Designing a minibinder against a bacterial TatD family hydrolase

This site on a bacterial TatD family hydrolase poses a mixed chemical problem, combining a strand's backbone, a leucine-rich helix and charged side chains around them. All structures and outcomes here are computed, and none comes from an experiment.

Target sequence: MDYHQYKGHDALGRKENQKQLFKLQLKLALEHNLPAIMHCRDAYEDFFGVLDNLPNTPRGVIHCFSGGLQDLRDAQKHKFFVGIDGNVTYSKHLEMIVPHIPISMLLLETDAPFLTPVPHRGSRNEPKYIPLIAKKIAELKKITPREVEEATTKNAQELFGI

Starting binder, 72 residues: SINLKYVVADPNLAESFREEREKFEAEFDALRKSPGYTEAKAEALYEAYAEKEDAFTNRQMERVERIMEALR

Structure prediction before any mutation:
């Protein structure tokens, strides 16, 4: 499928409406001092372009983070957490990136119960994968699974006030 | 009134429109591989999808605006 090539432009499609929606969602979070749970698919340049042009951004997490090192630096600039899910157990890209994620920025799906991704068919979000996420991250960062779980729980409590 | 604990921001519809996007991708792949493929048909299929995407985006903006008004 050559969906992205057929579109022939940025990943935000009808760019102005999607940017307006994002700005409204961010404004709602800011005005009410609420955390933002943010999703972005293949459009991190435009995503951070919007954020960089706002005077303030809310607290938040980029759920199912899939960006590269520059996107990680941009998330750090905005003090966002980044969420890692089950694809860390098989993604070569995430194996390269996770060691560079400071543990103070990291969230797991299990630590953010208000994050309700659509389950993947064949099981990334099934209960059997959740313990493997923390274990894989611990392996990549050369720390214990307990250290991962304690840090990500603290991060989730900080962001969501739980 | 509304009691919010967080805001979901999904500007390029990565999760909230995923099923419709996957349906379009499957339809486009089937068309591209068919003996009846034409660029006009591909454009028509994409434009129909793009209209649904725009309409969904506009409904999400209206929803956010209604929430903001209710919280005022």
């Amino acid at each position: 499928m050559d969906y992205h090539q057929y579109k022939g432009h940025d990943a935000l499609g009808r760019k102005e409406n999607q940017k307006q929606l994002f700005k409204l969602q961010l404004k709602l979070a800011l005005e009410h001092n609420l955390p933002a749970i943010m999703h972005c698919r293949d459009a991190y340049e435009d995503f951070f372009g919007v954020l960089d042009n706002l005077p303030n951004t809310p607290r938040g997490v980029i759920h199912c983070f899939s960006g590269g090192l520059q996107d990680l630096r941009d998330a750090q600039k905005h003090k966002f957490f980044v969420g890692i899910d089950g694809n860390v157990t098989y993604s070569k890209h995430l194996e390269m990136i996770v060691p560079h994620i400071p543990i103070s920025m990291l969230l797991l799906e299990t630590d953010a119960p208000f994050l309700t991704p659509v389950p993947h068919r064949g099981s990334r979000n099934e209960p059997k994968y959740i313990p493997l996420i923390a274990k894989k991250i611990a392996e990549l960062k050369k720390i214990t699974p307990r250290e991962v779980e304690e840090a990500t729980t603290k991060n989730a409590q900080e962001l969501f006030g739980i | 009134s509304i009691n919010l604990k967080y805001v979901v921001a999904d500007p390029n519809l990565a999760e909230s429109f995923r099923e419709e996007r996957e349906k379009f991708e499957a339809e486009f792949d089937a068309l591209r591989k068919s003996p009846g493929y034409t660029e006009a048909k591909a454009e028509a299929l994409y434009e129909a999808y793009a209209e649904k995407e725009d309409a969904f985006t506009n409904r999400q903006m209206e929803r956010v605006e209604r929430i903001m008004e209710a919280l005022r």

Initially, binder Val7 and Ala9 hydrogen-bond to the target backbone at Pro35, Ile37 and His39, while the binder's second helix lies along target Leu21, Leu24 and Leu28. Each variant edits, and is compared with, the best binder so far, called the incumbent.

Binder loop residue Asn12 touches target Leu12 and Arg41, and second-helix Met61 touches target Asn17, Gln20, Leu21 and Leu24. What is expected from Asn12 to Asp with Met61 to Ile?

Prediction: Probably unchanged binding, so the incumbent stays. The aspartate adds hydrogen bonds to the target backbone at Asp42 and Ala43, and isoleucine keeps methionine's partners. The cost of stripping water from a carboxylate may offset the new bonds.

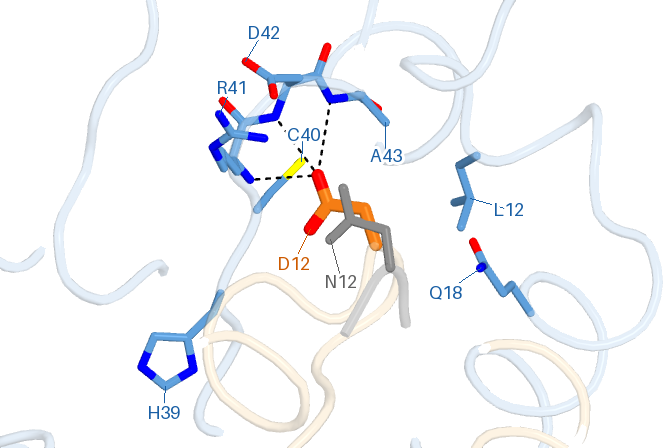
Asn12 to Asp, with the old side chain gray, the new one orange, and target residues including Arg41, Asp42 and Ala43 blue. Only one of the repeated predictions is pictured each time, with dashes for its possible hydrogen bonds; the description keeps to bonds found in a majority of the models.

Binder Gln60, like neighboring Met61, rests against target Leu21. Does Gln60 to Glu with Met61 to Ile make binding tighter, looser or the same?

Prediction: Tighter, and this variant becomes the incumbent. Both positions keep their partners, so the contacts do not explain the gain, and neither edit can take sole credit.

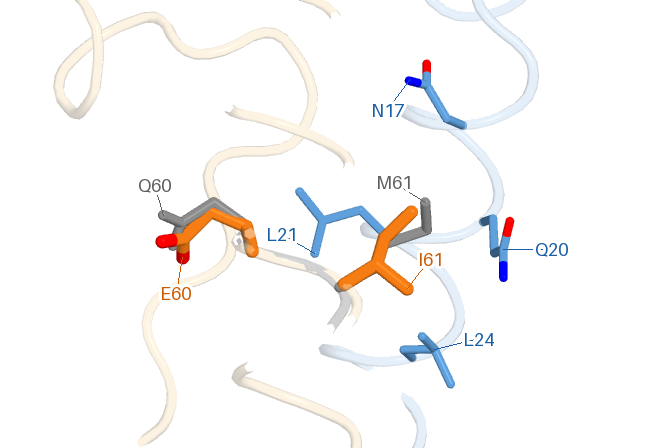
Gln60 to Glu and Met61 to Ile, beside target Asn17, Gln20, Leu21 and Leu24.

In the binder's second helix, Glu39 and Ala42 only graze target Tyr6. How do Glu39 to Asp and Ala42 to Arg alter the interaction?

Prediction: It is diminished. Arginine settles against target Tyr6, but aspartate has no lasting contact. Binder Glu43 also loses its salt bridge to target Lys7, which may outweigh the added packing.

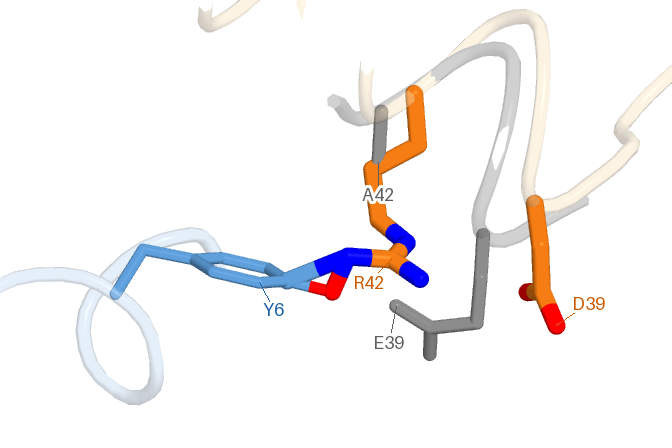
Glu39 to Asp and Ala42 to Arg, with target Tyr6.

Farther along that helix, binder Ile67 sits against target Leu28. What is the likely outcome of Ile67 to Arg?

Prediction: Probably diminished binding. Arginine hardly reaches that leucine, and binder Ile61 loses target Leu24. A charged group seems a poor cover for this greasy surface.

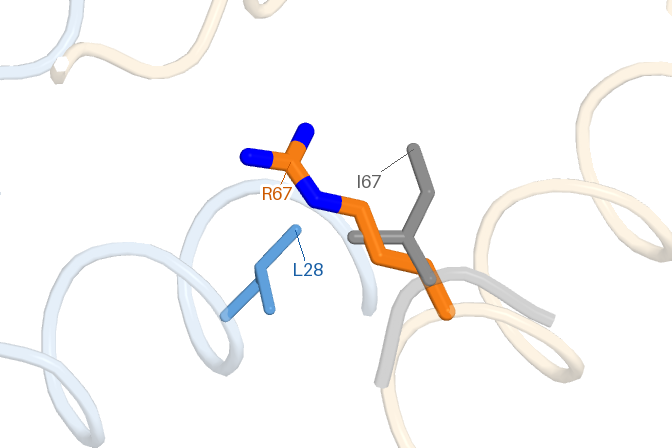
Ile67 to Arg, beside target Leu28.

On the same helix, binder Glu53 forms a salt bridge with target Lys15, and Glu60 touches target Leu21. What is the verdict on Glu53 to Arg with Glu60 to Gln?

Prediction: Looser. Arginine pairs with target Asp10 instead, glutamine keeps Leu21, and binder Glu43 loses its bridge to target Lys7. Either edit could be responsible.

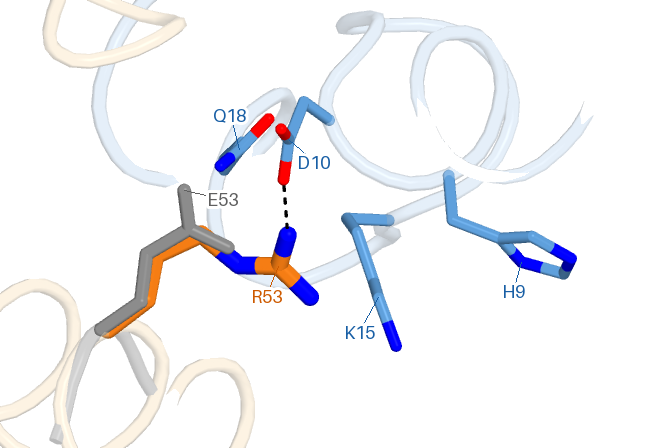
Glu53 to Arg, with target His9, Asp10, Lys15 and Gln18.

Binder strand residue Ala9 nestles among target Phe22, Gln25 and Met38. How does Ala9 to Trp alter the interaction?

Prediction: It is greatly diminished. Tryptophan touches target Phe22 and His39, but the binder shifts and this position loses its backbone hydrogen bonds to target Ile37 and His39. The ring is probably too bulky to let the strands pair here.

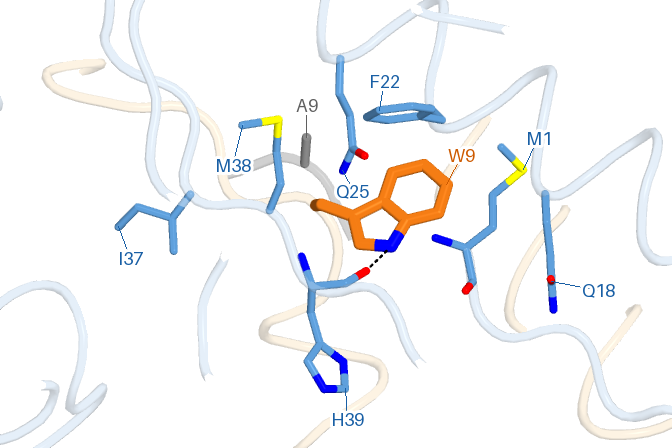
Ala9 to Trp, among target Phe22, Gln25, Ile37, Met38 and His39.

Phe24, in the binder's first helix, lies against target Tyr3, while second-helix Asp54 pairs with target Lys15. What is expected from Phe24 to Arg with Asp54 to Ala?

Prediction: Probably weaker binding. Neither replacement holds a contact with the target. Giving up both aromatic packing and a salt bridge plausibly explains the decline.

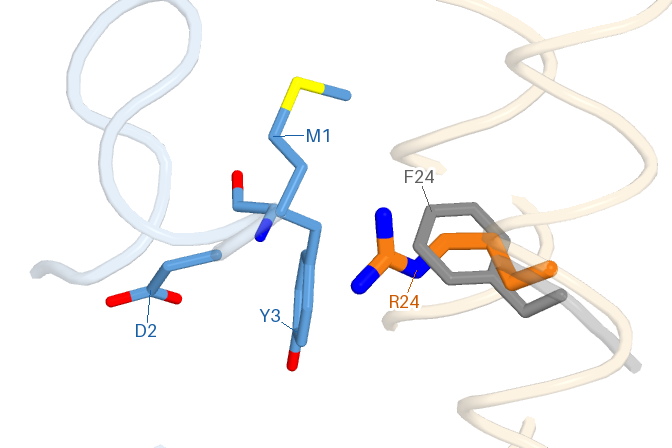
Phe24 to Arg, near target Met1, Asp2 and Tyr3.

Binder loop residue Leu13 brushes target Gln18, and second-helix Glu65 leans on target Leu24. Is binding tighter, looser or the same after Leu13 to Ile with Glu65 to Asp?

Prediction: Looser. Isoleucine only skims target Gln18 and Leu21, and aspartate scarcely meets Leu24. The shorter acid may leave that leucine less covered, though its effect is not isolated.

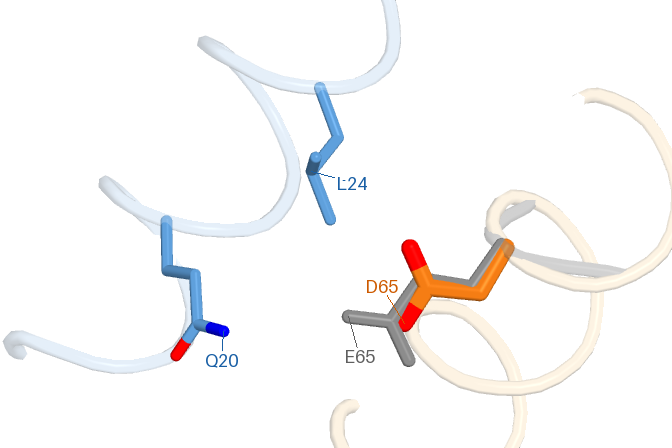
Glu65 to Asp, beside target Gln20 and Leu24.

With binder Phe24 on target Tyr3 and binder Glu53 paired with target Lys15, how do Phe24 to Leu and Glu53 to Ser affect the interaction?

Prediction: It is diminished. Leucine moves to target Tyr6 and Leu12, and serine hydrogen-bonds to the Leu12 backbone. These contacts apparently do not repay the lost ring packing and salt bridge.

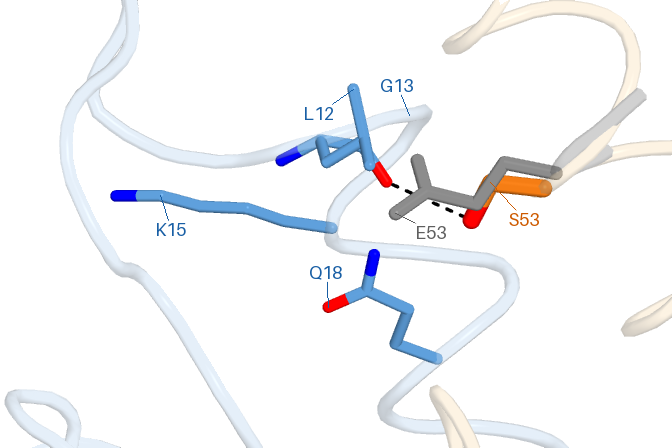
Glu53 to Ser, with target Leu12, Gly13, Lys15 and Gln18.

Binder loop residue Glu15 meets target His39 and Pro117, while binder Glu39 grazes target Tyr6. What is the likely outcome of Glu15 to Arg with Glu39 to Lys?

Prediction: Probably much weaker binding. Neither new side chain finds a lasting partner, binder Ala9 loses its backbone bond to target His39, and the bridge to target Lys7 breaks. Together, the charge reversals may unsettle the strand pairing.

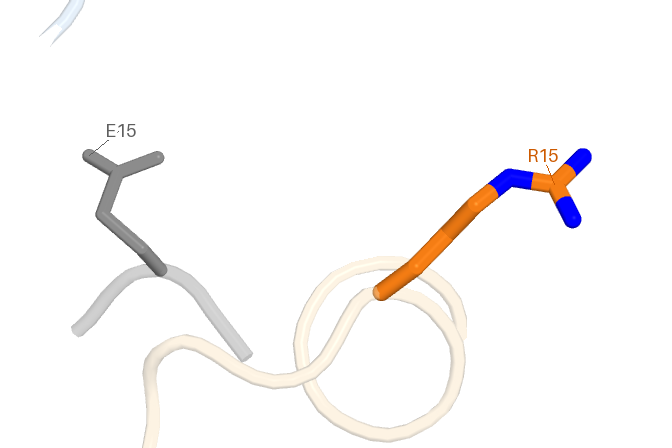
Glu15 to Arg, with the old binder overlaid on the new pose and no target residue near enough to draw.

Binder Asp54 forms a salt bridge with target Lys15. What is the verdict on Asp54 to Glu?

Prediction: About the same, and the edit is not kept. Glutamate gives up the bridge and just brushes target Asn17, suggesting that this charge pair contributes little.

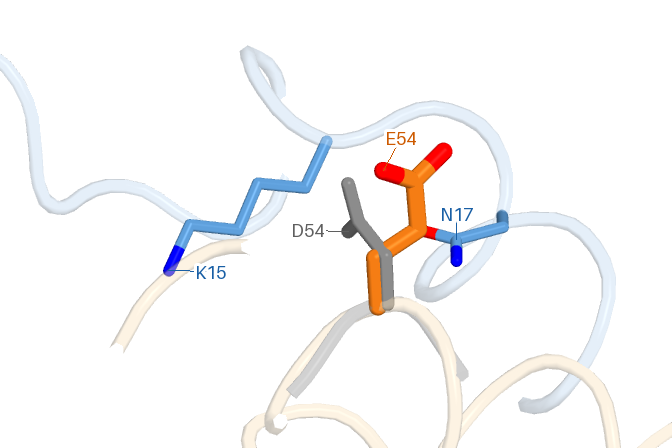
Asp54 to Glu, near target Lys15 and Asn17.

Just past the binder's strand, Pro11 touches target Leu12 and Phe22. How does Pro11 to Phe alter the interaction?

Prediction: It is enhanced, making this the incumbent. Phenylalanine lodges among target Phe22, Ala43, Asp46, Phe47 and Val50, and its backbone hydrogen-bonds to that of target His39. The ring probably fills a largely hydrophobic pocket, while the backbone NH that proline lacks may extend the strand pairing.

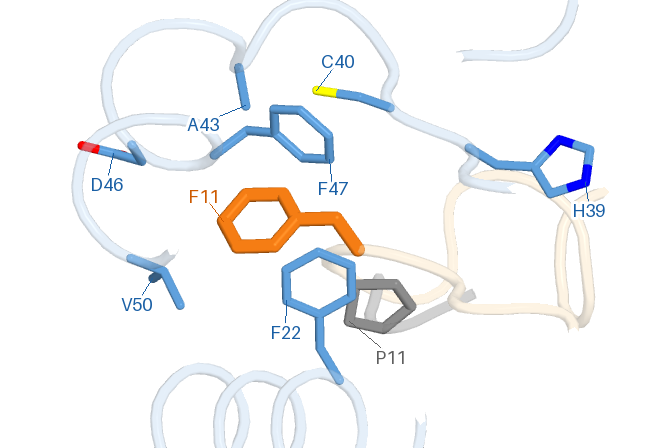
Pro11 to Phe, among target Phe22, His39, Ala43, Asp46, Phe47 and Val50.

Binder Glu53 now pairs with target Arg14 and hydrogen-bonds to target Gln18. What is expected from Glu53 to Gln?

Prediction: Probably unchanged binding, so the incumbent stays. Glutamine only skims target Leu12, Gly13 and Gln18. The salt bridge may be dispensable, or offset by new loop contacts with target Cys40 and Arg41.

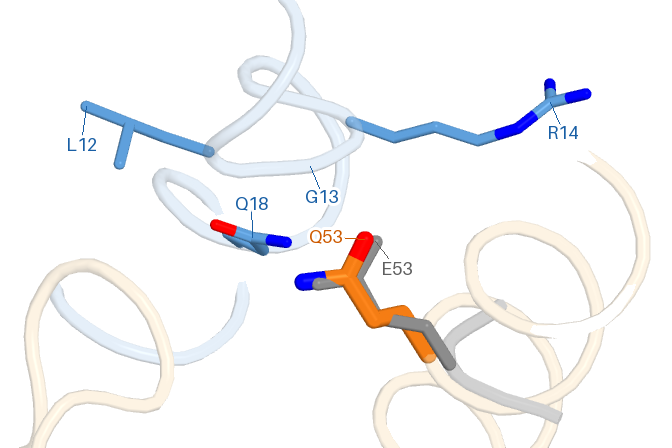
Glu53 to Gln, with target Leu12, Gly13, Arg14 and Gln18.

Binder Glu65 still rests on target Leu24. Does Glu65 to Arg make binding tighter, looser or the same?

Prediction: About the same, and glutamate stays. Arginine lightly touches target Gln20 and Leu24, and the sign of the charge seems to matter little here.

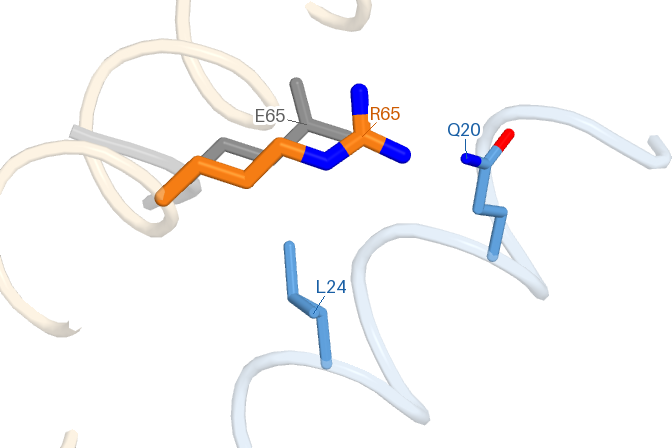
Glu65 to Arg, beside target Gln20 and Leu24.

Binder Glu53 engages target Arg14 and Gln18. How does Glu53 to Arg alone affect the interaction?

Prediction: It is essentially unaltered, and the edit is dropped. Arginine bridges to target Asp10, trading one charge pair for another. This hints that reverting binder Glu60 explains the earlier paired decline, although the incumbent has since changed.

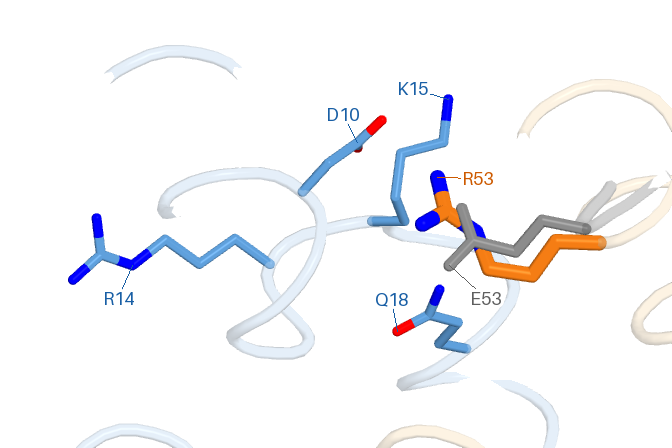
Glu53 to Arg, with target Asp10, Arg14, Lys15 and Gln18.

Arg21, in the binder's first helix, sits near the likewise positive target Arg41. What is the likely outcome of Arg21 to Lys?

Prediction: Probably unchanged binding, leaving the incumbent in place. Lysine settles on target Tyr3, but binder Arg18 now approaches target Arg41, so the repulsion may simply move.

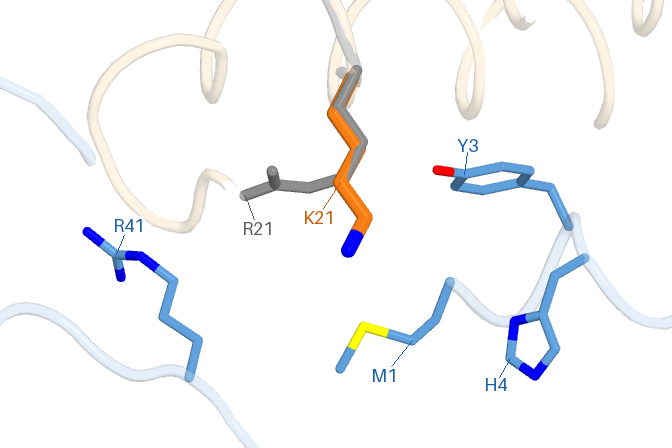
Arg21 to Lys, near target Met1, Tyr3, His4 and Arg41.

The best design carries Pro11 to Phe, Gln60 to Glu and Met61 to Ile. It is predicted to bind far better than the start, with a confidently modelled interface.

Final binder: SINLKYVVADFNLAESFREEREKFEAEFDALRKSPGYTEAKAEALYEAYAEKEDAFTNREIERVERIMEALR

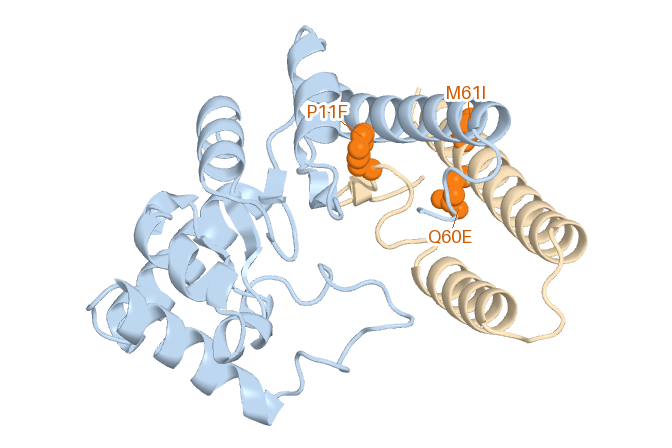
The final complex, with the target pale blue, the binder pale orange and the side chains that differ from the start as orange spheres.

The predictions favor a binder whose Val7 and small Ala9 pair with the target backbone from Pro35 to His39, followed by an aromatic residue at position 11 reaching target Phe22, Phe47 and Val50. They favor nonpolar binder Ile61, Val64, Ile67 and Met68 over the target's leucines, with Glu60 alongside. Paired edits also argue, less directly, for keeping binder Phe24 on target Tyr3 and binder Glu15 by target His39. Binder positions 21, 53, 54 and 65 tolerate some polar swaps without predicted gain. The things to avoid in the binder are bulk at position 9, arginine at 67, and turning both 15 and 39 positive.